The binder covers a stretch of β-strands on a DUF1254 domain-containing protein from the Terrabacteria group, together with a tryptophan-bearing loop and the side of a helix. The surface mixes aliphatic and aromatic side chains with scattered charges.

Target sequence: MLYIDSLLNLSKGAQVLHVPDMAGRYYSVQFTDPWDGTNFAYVGKRTTGTRTGGYLMSGPGWKRAGAQGITQIASPHNSVLVIGRAFVESDSDLSTAYGLAKQIQVTPLSRWQSGH

The starting design is a 68-residue minibinder with three helices and a tail: DEFNRLRRELDRTLDELVDAIERGAPSEERRAIIRSYLRIAAAAKEAADDPEELDYANGLMRVRPRPQ

The two are predicted to dock like this:
Amino acid sequence: MLYIDSLLNLSKGAQVLHVPDMAGRYYSVQFTDPWDGTNFAYVGKRTTGTRTGGYLMSGPGWKRAGAQGITQIASPHNSVLVIGRAFVESDSDLSTAYGLAKQIQVTPLSRWQSGH
Amino acid sequence: DEFNRLRRELDRTLDELVDAIERGAPSEERRAIIRSYLRIAAAAKEAADDPEELDYANGLMRVRPRPQ
Repeated sequence: MLYIDSLLNLSKGAQVLHVPDMAGRYYSVQFTDPWDGTNFAYVGKRTTGTRTGGYLMSGPGWKRAGAQGITQIASPHNSVLVIGRAFVESDSDLSTAYGLAKQIQVTPLSRWQSGH
Repeated sequence: DEFNRLRRELDRTLDELVDAIERGAPSEERRAIIRSYLRIAAAAKEAADDPEELDYANGLMRVRPRPQ
């Protein structure tokens, strides 16, 4: 199992989680309020599917709407612990799984928009 | 070097936070770990020499195998 983790800060603006096409591979991304210990959202094979996607993470007080084609995840707190897991079938699968997991990245919304 | 030392401390502190969340640690313990992480992250930002190091200090996702 590969882990993909970060502690994010949304106080300076929303951030976009990018997930590549996982090609049916089991993966999950759990979004946790670390202060409260509450898991408030999930992305993954059993929830959002394995197709490529962007997920807008926004903190309390975020009022902007109208980002088309992007799923919004509203966090109850500006701190978000992101815990991602990607399945590795065998030692021979490790290189492919690692390459996909490295593409699971977070980008500030402003940088995301200028790059798309 | 200094950034690589701080990076390793940041990774260790993040692991501590994840473990604390998974075992349901008390709020005081979680808050102490979060404060430590943020202090180390601020130091790592000051030590960063290039955009990739700065992105890492600002919360770039980390991919790591986890032993059973």

Helix 1 lies across target L81 and I83, helix 2 meets the target loop at P34 and W35, and the tail pairs its backbone with target Y3 and D5. All structures and binding outcomes here come from computation, not measurement. Each mutant is made from, and compared with, the best design so far, called the incumbent.

## Mutant 1: V18R

Binder V18, in helix 1, rests on target L81 and I83. In the prediction, V18R appears to have no effect on binding. The arginine keeps target I83, reaches Y3 and forms a salt bridge with D5, which may offset the lost packing on L81. The swap is not kept.

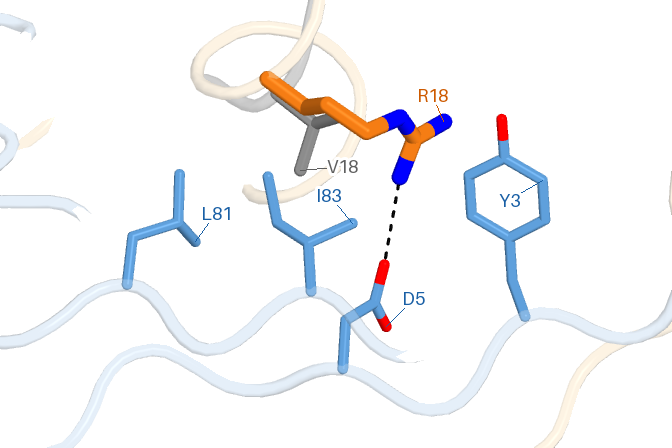
V18R, with the old side chain in gray, the new one in orange, and target Y3, D5, L81 and I83 in blue. These views use one predicted model apiece and draw its polar contacts as dashes; the text goes by what most predictions agree on, which may be fewer bonds.

## Mutant 2: S27A

Binder S27, in helix 2, has no lasting contact with the target. The likely effect of S27A is that predicted binding gets neither stronger nor weaker. Alanine finds no partner either, which probably explains the tie.

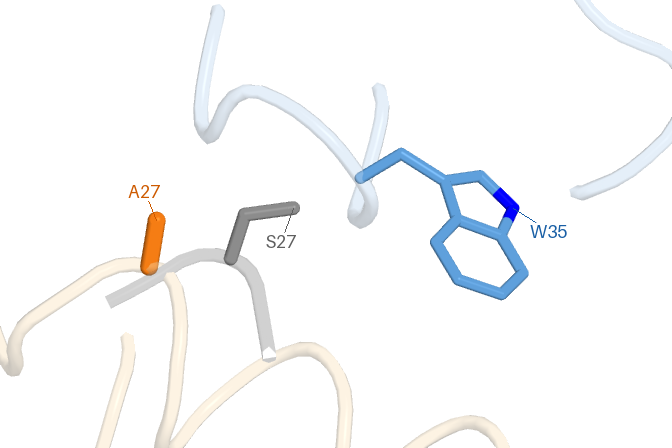
S27A, shown with target W35.

## Mutant 3: S27W, R64M, R66V

Binder S27 is free of the target, while in the tail R64 pairs with the target Y3 backbone and salt-bridges D5, and R66 leans on Y3. With these swaps in place, the binder is predicted to bind far worse. No reliable pose emerges, so contacts cannot explain the loss or assign it to one swap.

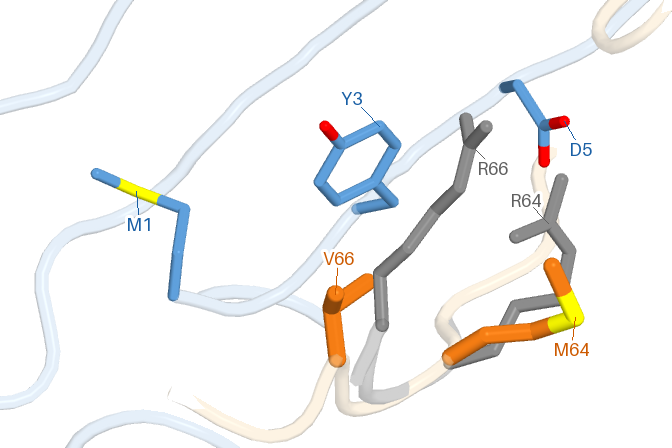
R64M and R66V, with target M1, Y3 and D5.

## Mutant 4: L60M

Binder L60, in the tail, only grazes target S6. L60M is expected to leave affinity intact. Methionine settles against target Q105, while helix 1 gives up some contact with target S6 and L81 and gains some with Y3 and I83. The exchanges seem to cancel, and the incumbent stays.

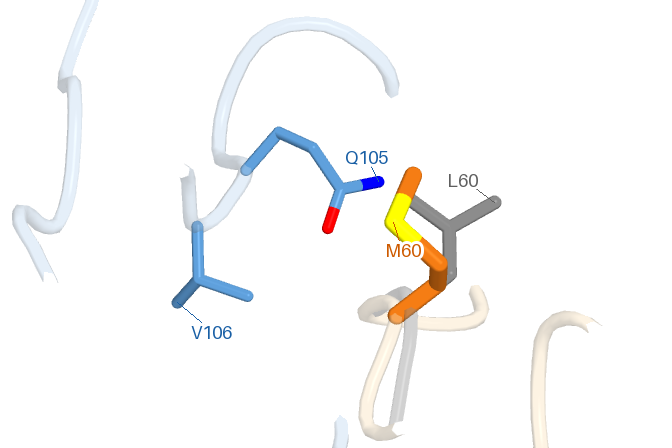
L60M, with target Q105 and V106.

## Mutant 5: V63E

Binder V63, in the tail, nestles against Y98, A101 and K102 of a target helix. Between the incumbent and the V63E mutant, the better predicted binder is the incumbent. Glutamate holds no steady contact, even with the lysine. Binder M61 also loses target V82 and V106, and binder R64 its salt bridge. A charge on this largely nonpolar patch probably loosens the neighbouring tail.

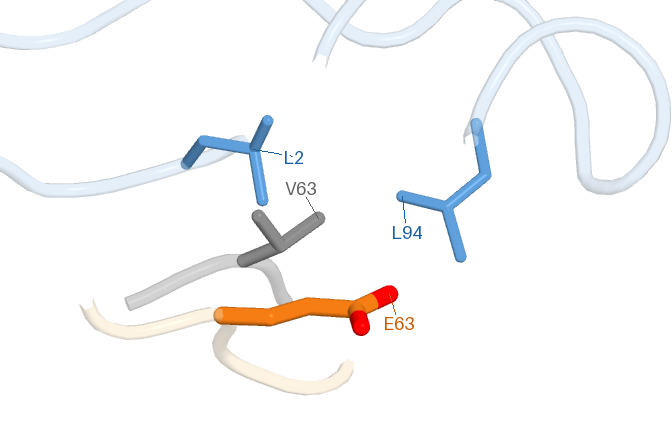
V63E, with the old binder laid onto the new pose and target L2 and L94 drawn.

## Mutant 6: G59A, L60V, R64L

In the binder's tail, G59 makes a backbone hydrogen bond to target S6, L60 brushes that serine, and R64 engages target Y3 and D5. Together the swaps appear to leave computed binding unchanged. Binder V60 takes over the bond to S6, and L64 keeps the backbone pairing with Y3 without the salt bridge. This suggests that the backbone bonds matter more than that charge pair. The swaps are set aside.

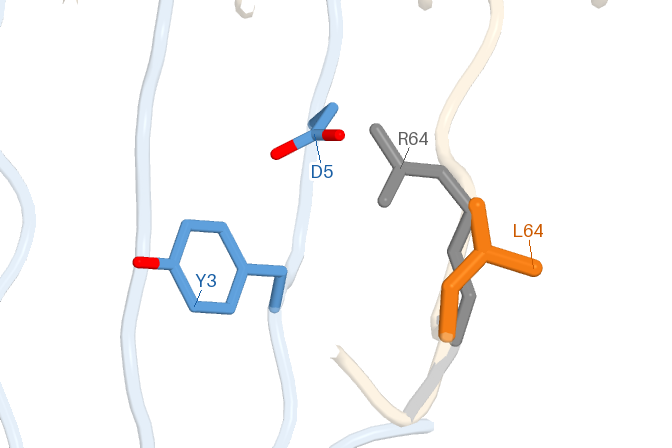
R64L, with target Y3 and D5.

## Mutant 7: L14W, G59V, R62I

All three binder positions meet one target strand: L14 of helix 1 lies on target D5 and S6, while the backbones of G59 and R62 bond to S6 and D5 respectively. The likely effect of the swaps is weaker predicted binding. The mutant has no dependable pose, so crowding by the tryptophan or valine is only a conjecture.

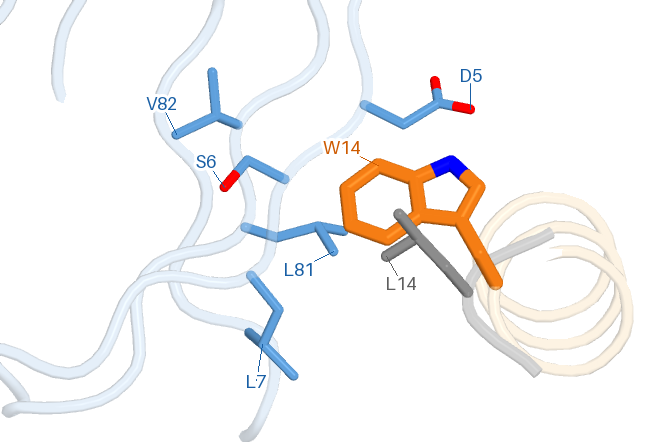
L14W, with target D5, S6, L7, L81 and V82.

## Mutant 8: D55W, G59Q, R66F

Binder D55, in helix 3, salt-bridges target R111, while G59 bonds to target S6 and R66 rests on target Y3. So altered, the modelled binder plausibly binds worse. The tryptophan finds no steady partner, and the glutamine and phenylalanine merely skim target V106 and M1. A new salt bridge from binder R62 to target D5 apparently cannot repay the combined losses.

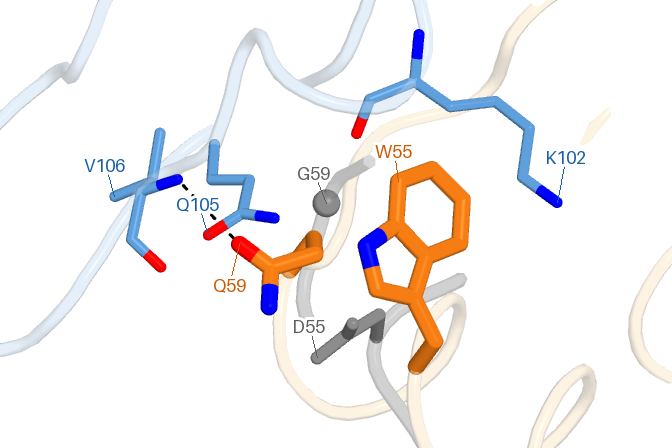
G59Q and D55W, with the old binder laid onto the new pose and target K102, Q105 and V106 drawn.

## Mutant 9: S27M, R62W, R66Y

Binder S27 has no regular partner, R62 pairs with the target D5 backbone, and R66 contacts target Y3. These swaps are expected to lower affinity. Methionine reaches target D36 and tryptophan covers D5 and S6, but the backbone pairing is gone and tyrosine only brushes target M1 and L2. A less well anchored tail may be responsible.

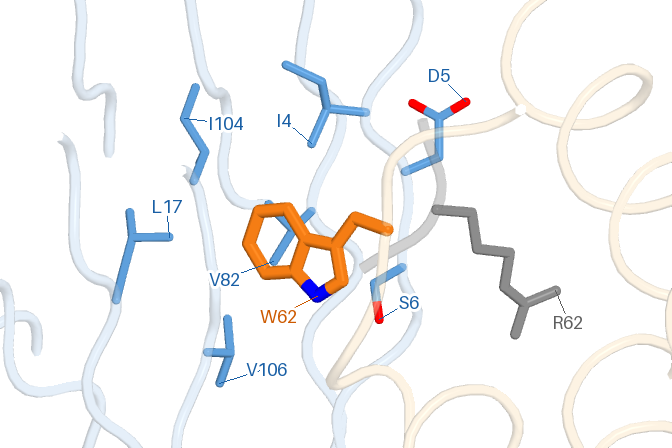
R62W, with target residues including I4, D5, S6, V82 and V106.

## Mutant 10: L14E, I21L, R30F

In binder helix 1, L14 touches target D5 and S6, and I21 touches target T32, P34 and L81. In helix 2, R30 hydrogen-bonds to the target backbone at P34 and W35. Of incumbent and mutant, the incumbent is predicted to bind better. No trustworthy pose shows why, although glutamate could repel target D5 and a phenyl ring cannot replace arginine's hydrogen bonds.

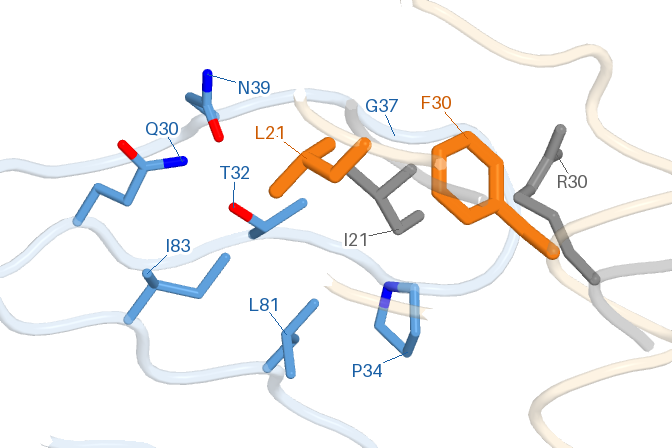
I21L and R30F, with target residues including T32, P34, G37 and L81.

## Mutant 11: V18L

Binder V18 sits on the nonpolar target pair L81 and I83. V18L appears to make no difference to predicted binding. Leucine holds the same pair, probably doing the same job. Binder E22 loses its salt bridge to target R85 as binder R62 gains one to target D5. Valine stays.

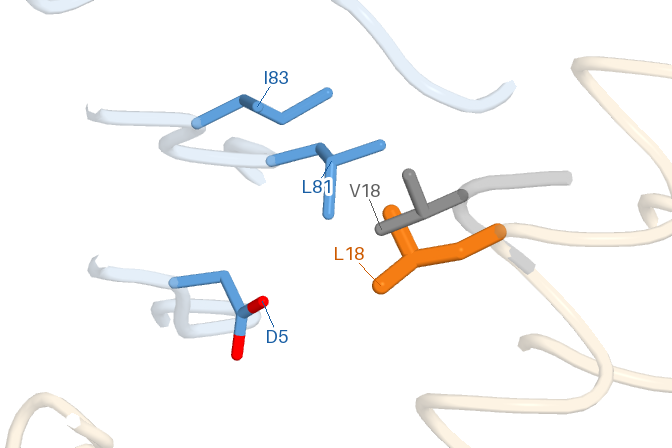
V18L, with target D5, L81 and I83.

## Mutant 12: E22Y

Binder E22, in helix 1, forms a salt bridge with target R85. The likely effect of E22Y is that modelled binding neither rises nor falls. Tyrosine hydrogen-bonds to the same arginine and lies against target I83, seemingly an even trade for the charge pair. The swap is not carried forward.

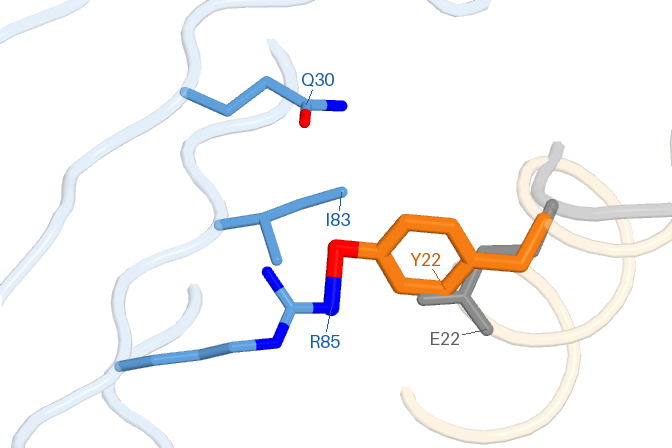
E22Y, with target Q30, I83 and R85.

## Mutant 13: I21Q

Binder I21 fits against target T32, P34 and L81. With I21Q in place, the modelled binder plausibly binds about as well. Glutamine hydrogen-bonds to target Q30, N39 and the G37 backbone. These polar partners may compensate for the lost packing, and the starting design remains the incumbent.

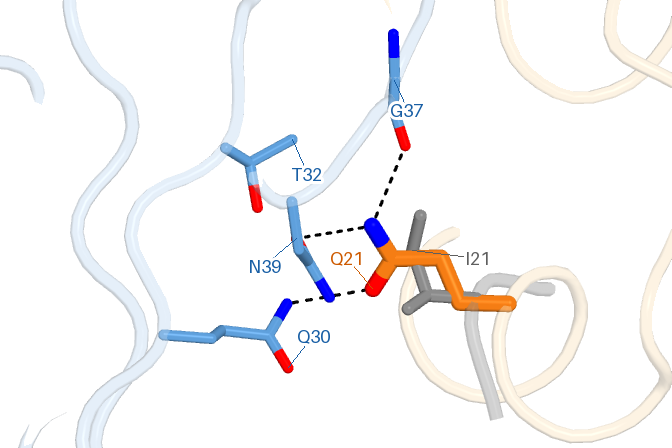
I21Q, with the old binder laid onto the new pose and target Q30, T32, G37 and N39 drawn.

## Mutant 14: L38F

Binder L38, in helix 2, makes no sustained contact with the target. L38F is expected to raise affinity. The ring reaches target L7 and N9, probably spanning a gap that leucine leaves open. The tail also gains contacts with target Q105 and D5, though binder I21 leaves target L81. This mutant becomes the incumbent.

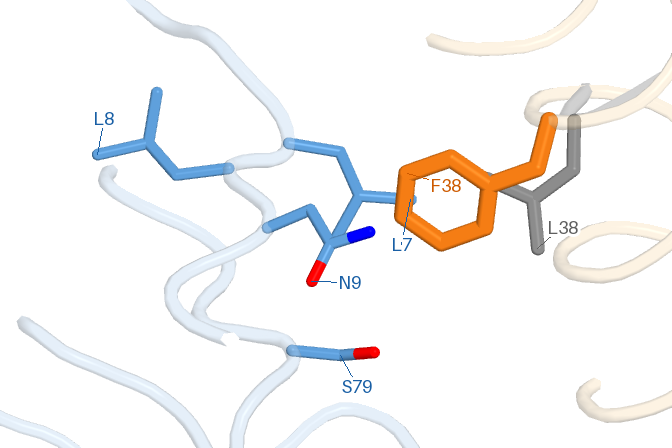
L38F, with target L7, L8, N9 and S79.

## Mutant 15: L14F, R62A, P65A

Binder L14 lies on target D5 and S6, R62 now holds D5 by backbone pairing, packing and a salt bridge, and P65 grazes target M1 and L2. Of the two designs, the better predicted binder is the incumbent. Phenylalanine adds target L7 and L81, but binder L17 loses L81 and binder E22 its salt bridge. Binder A62 keeps only the backbone bond, and A65 skims target L2. The ring may displace its neighbours, though no swap is isolated.

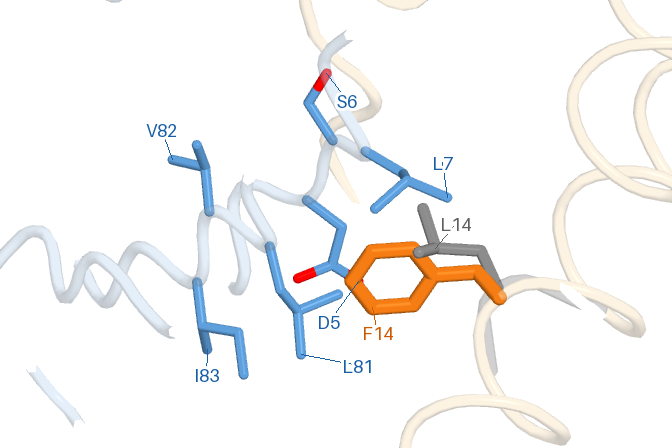
L14F, with target D5, S6, L7, L81, V82 and I83.

## Mutant 16: I34V, M61I, R62L

Binder I34, in helix 2, rests on target P34 and W35. In the tail, M61 fills a site formed by target I4, D5, S6, V82, Q105 and V106, while R62 holds D5. These swaps appear to improve predicted binding greatly, and all are kept.

Binder L62 takes over the methionine's site while retaining the backbone bond to target D5, and I61 is left without a steady contact. Binder V34 keeps the loop and adds target L7, and binder R31 gains a salt bridge with target D36 and a hydrogen bond to the W35 backbone. Having one residue both pair with the strand and fill the site may seat the tail better, but the credit belongs to the three swaps together.

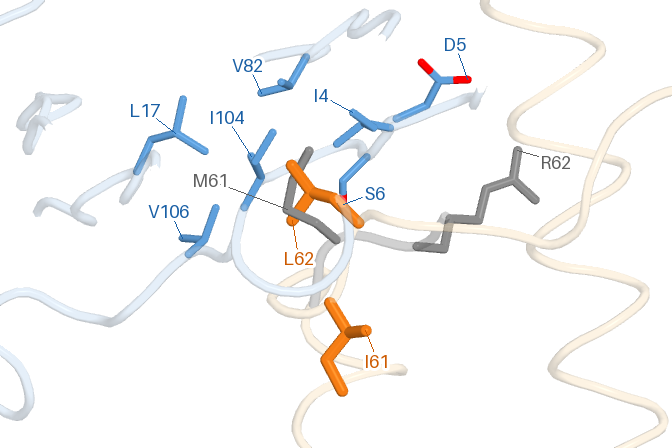
R62L and M61I, with target residues including I4, D5, S6, V82 and V106.

The best design overall carries I34V, L38F, M61I and R62L. It is predicted to bind far better than the start, with a confidently modelled interface.

Final sequence: DEFNRLRRELDRTLDELVDAIERGAPSEERRAIVRSYFRIAAAAKEAADDPEELDYANGLILVRPRPQ

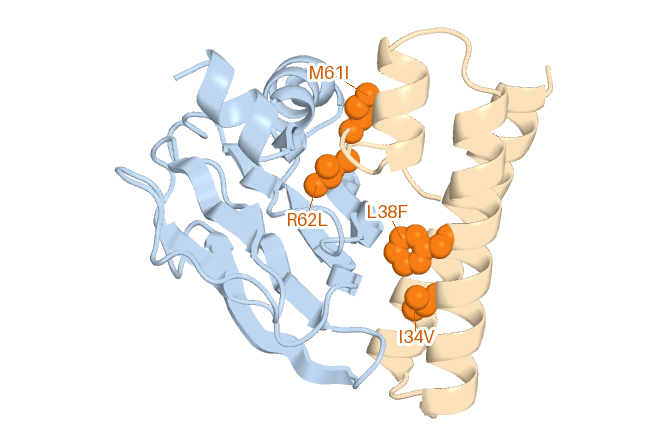
The final complex, with the target in pale blue, the binder in pale orange and the side chains that differ from the start as orange spheres.

The predictions favor a binder whose tail pairs its backbone with target Y3, D5 and V106 and supplies nonpolar side chains alongside. Leucine at binder position 62 suits the site around target I4, V82 and V106, at least in company with I34V and M61I, and valine at 63 suits the target helix. On binder helix 2, they favor phenylalanine at 38 against target L7 to N9, an aliphatic residue at 34, and arginines at 30 and 31 for the target's P34 to D36 loop. Helix 1 covers target L81 and I83 with L17 and V18, and tolerates the polar alternatives tried singly at 18, 21 and 22.

The predictions disfavor glutamate at binder position 63. They also disfavor every mutant that replaces binder L14 or R66, or puts something larger than alanine at 59, although those warnings rest on combined swaps.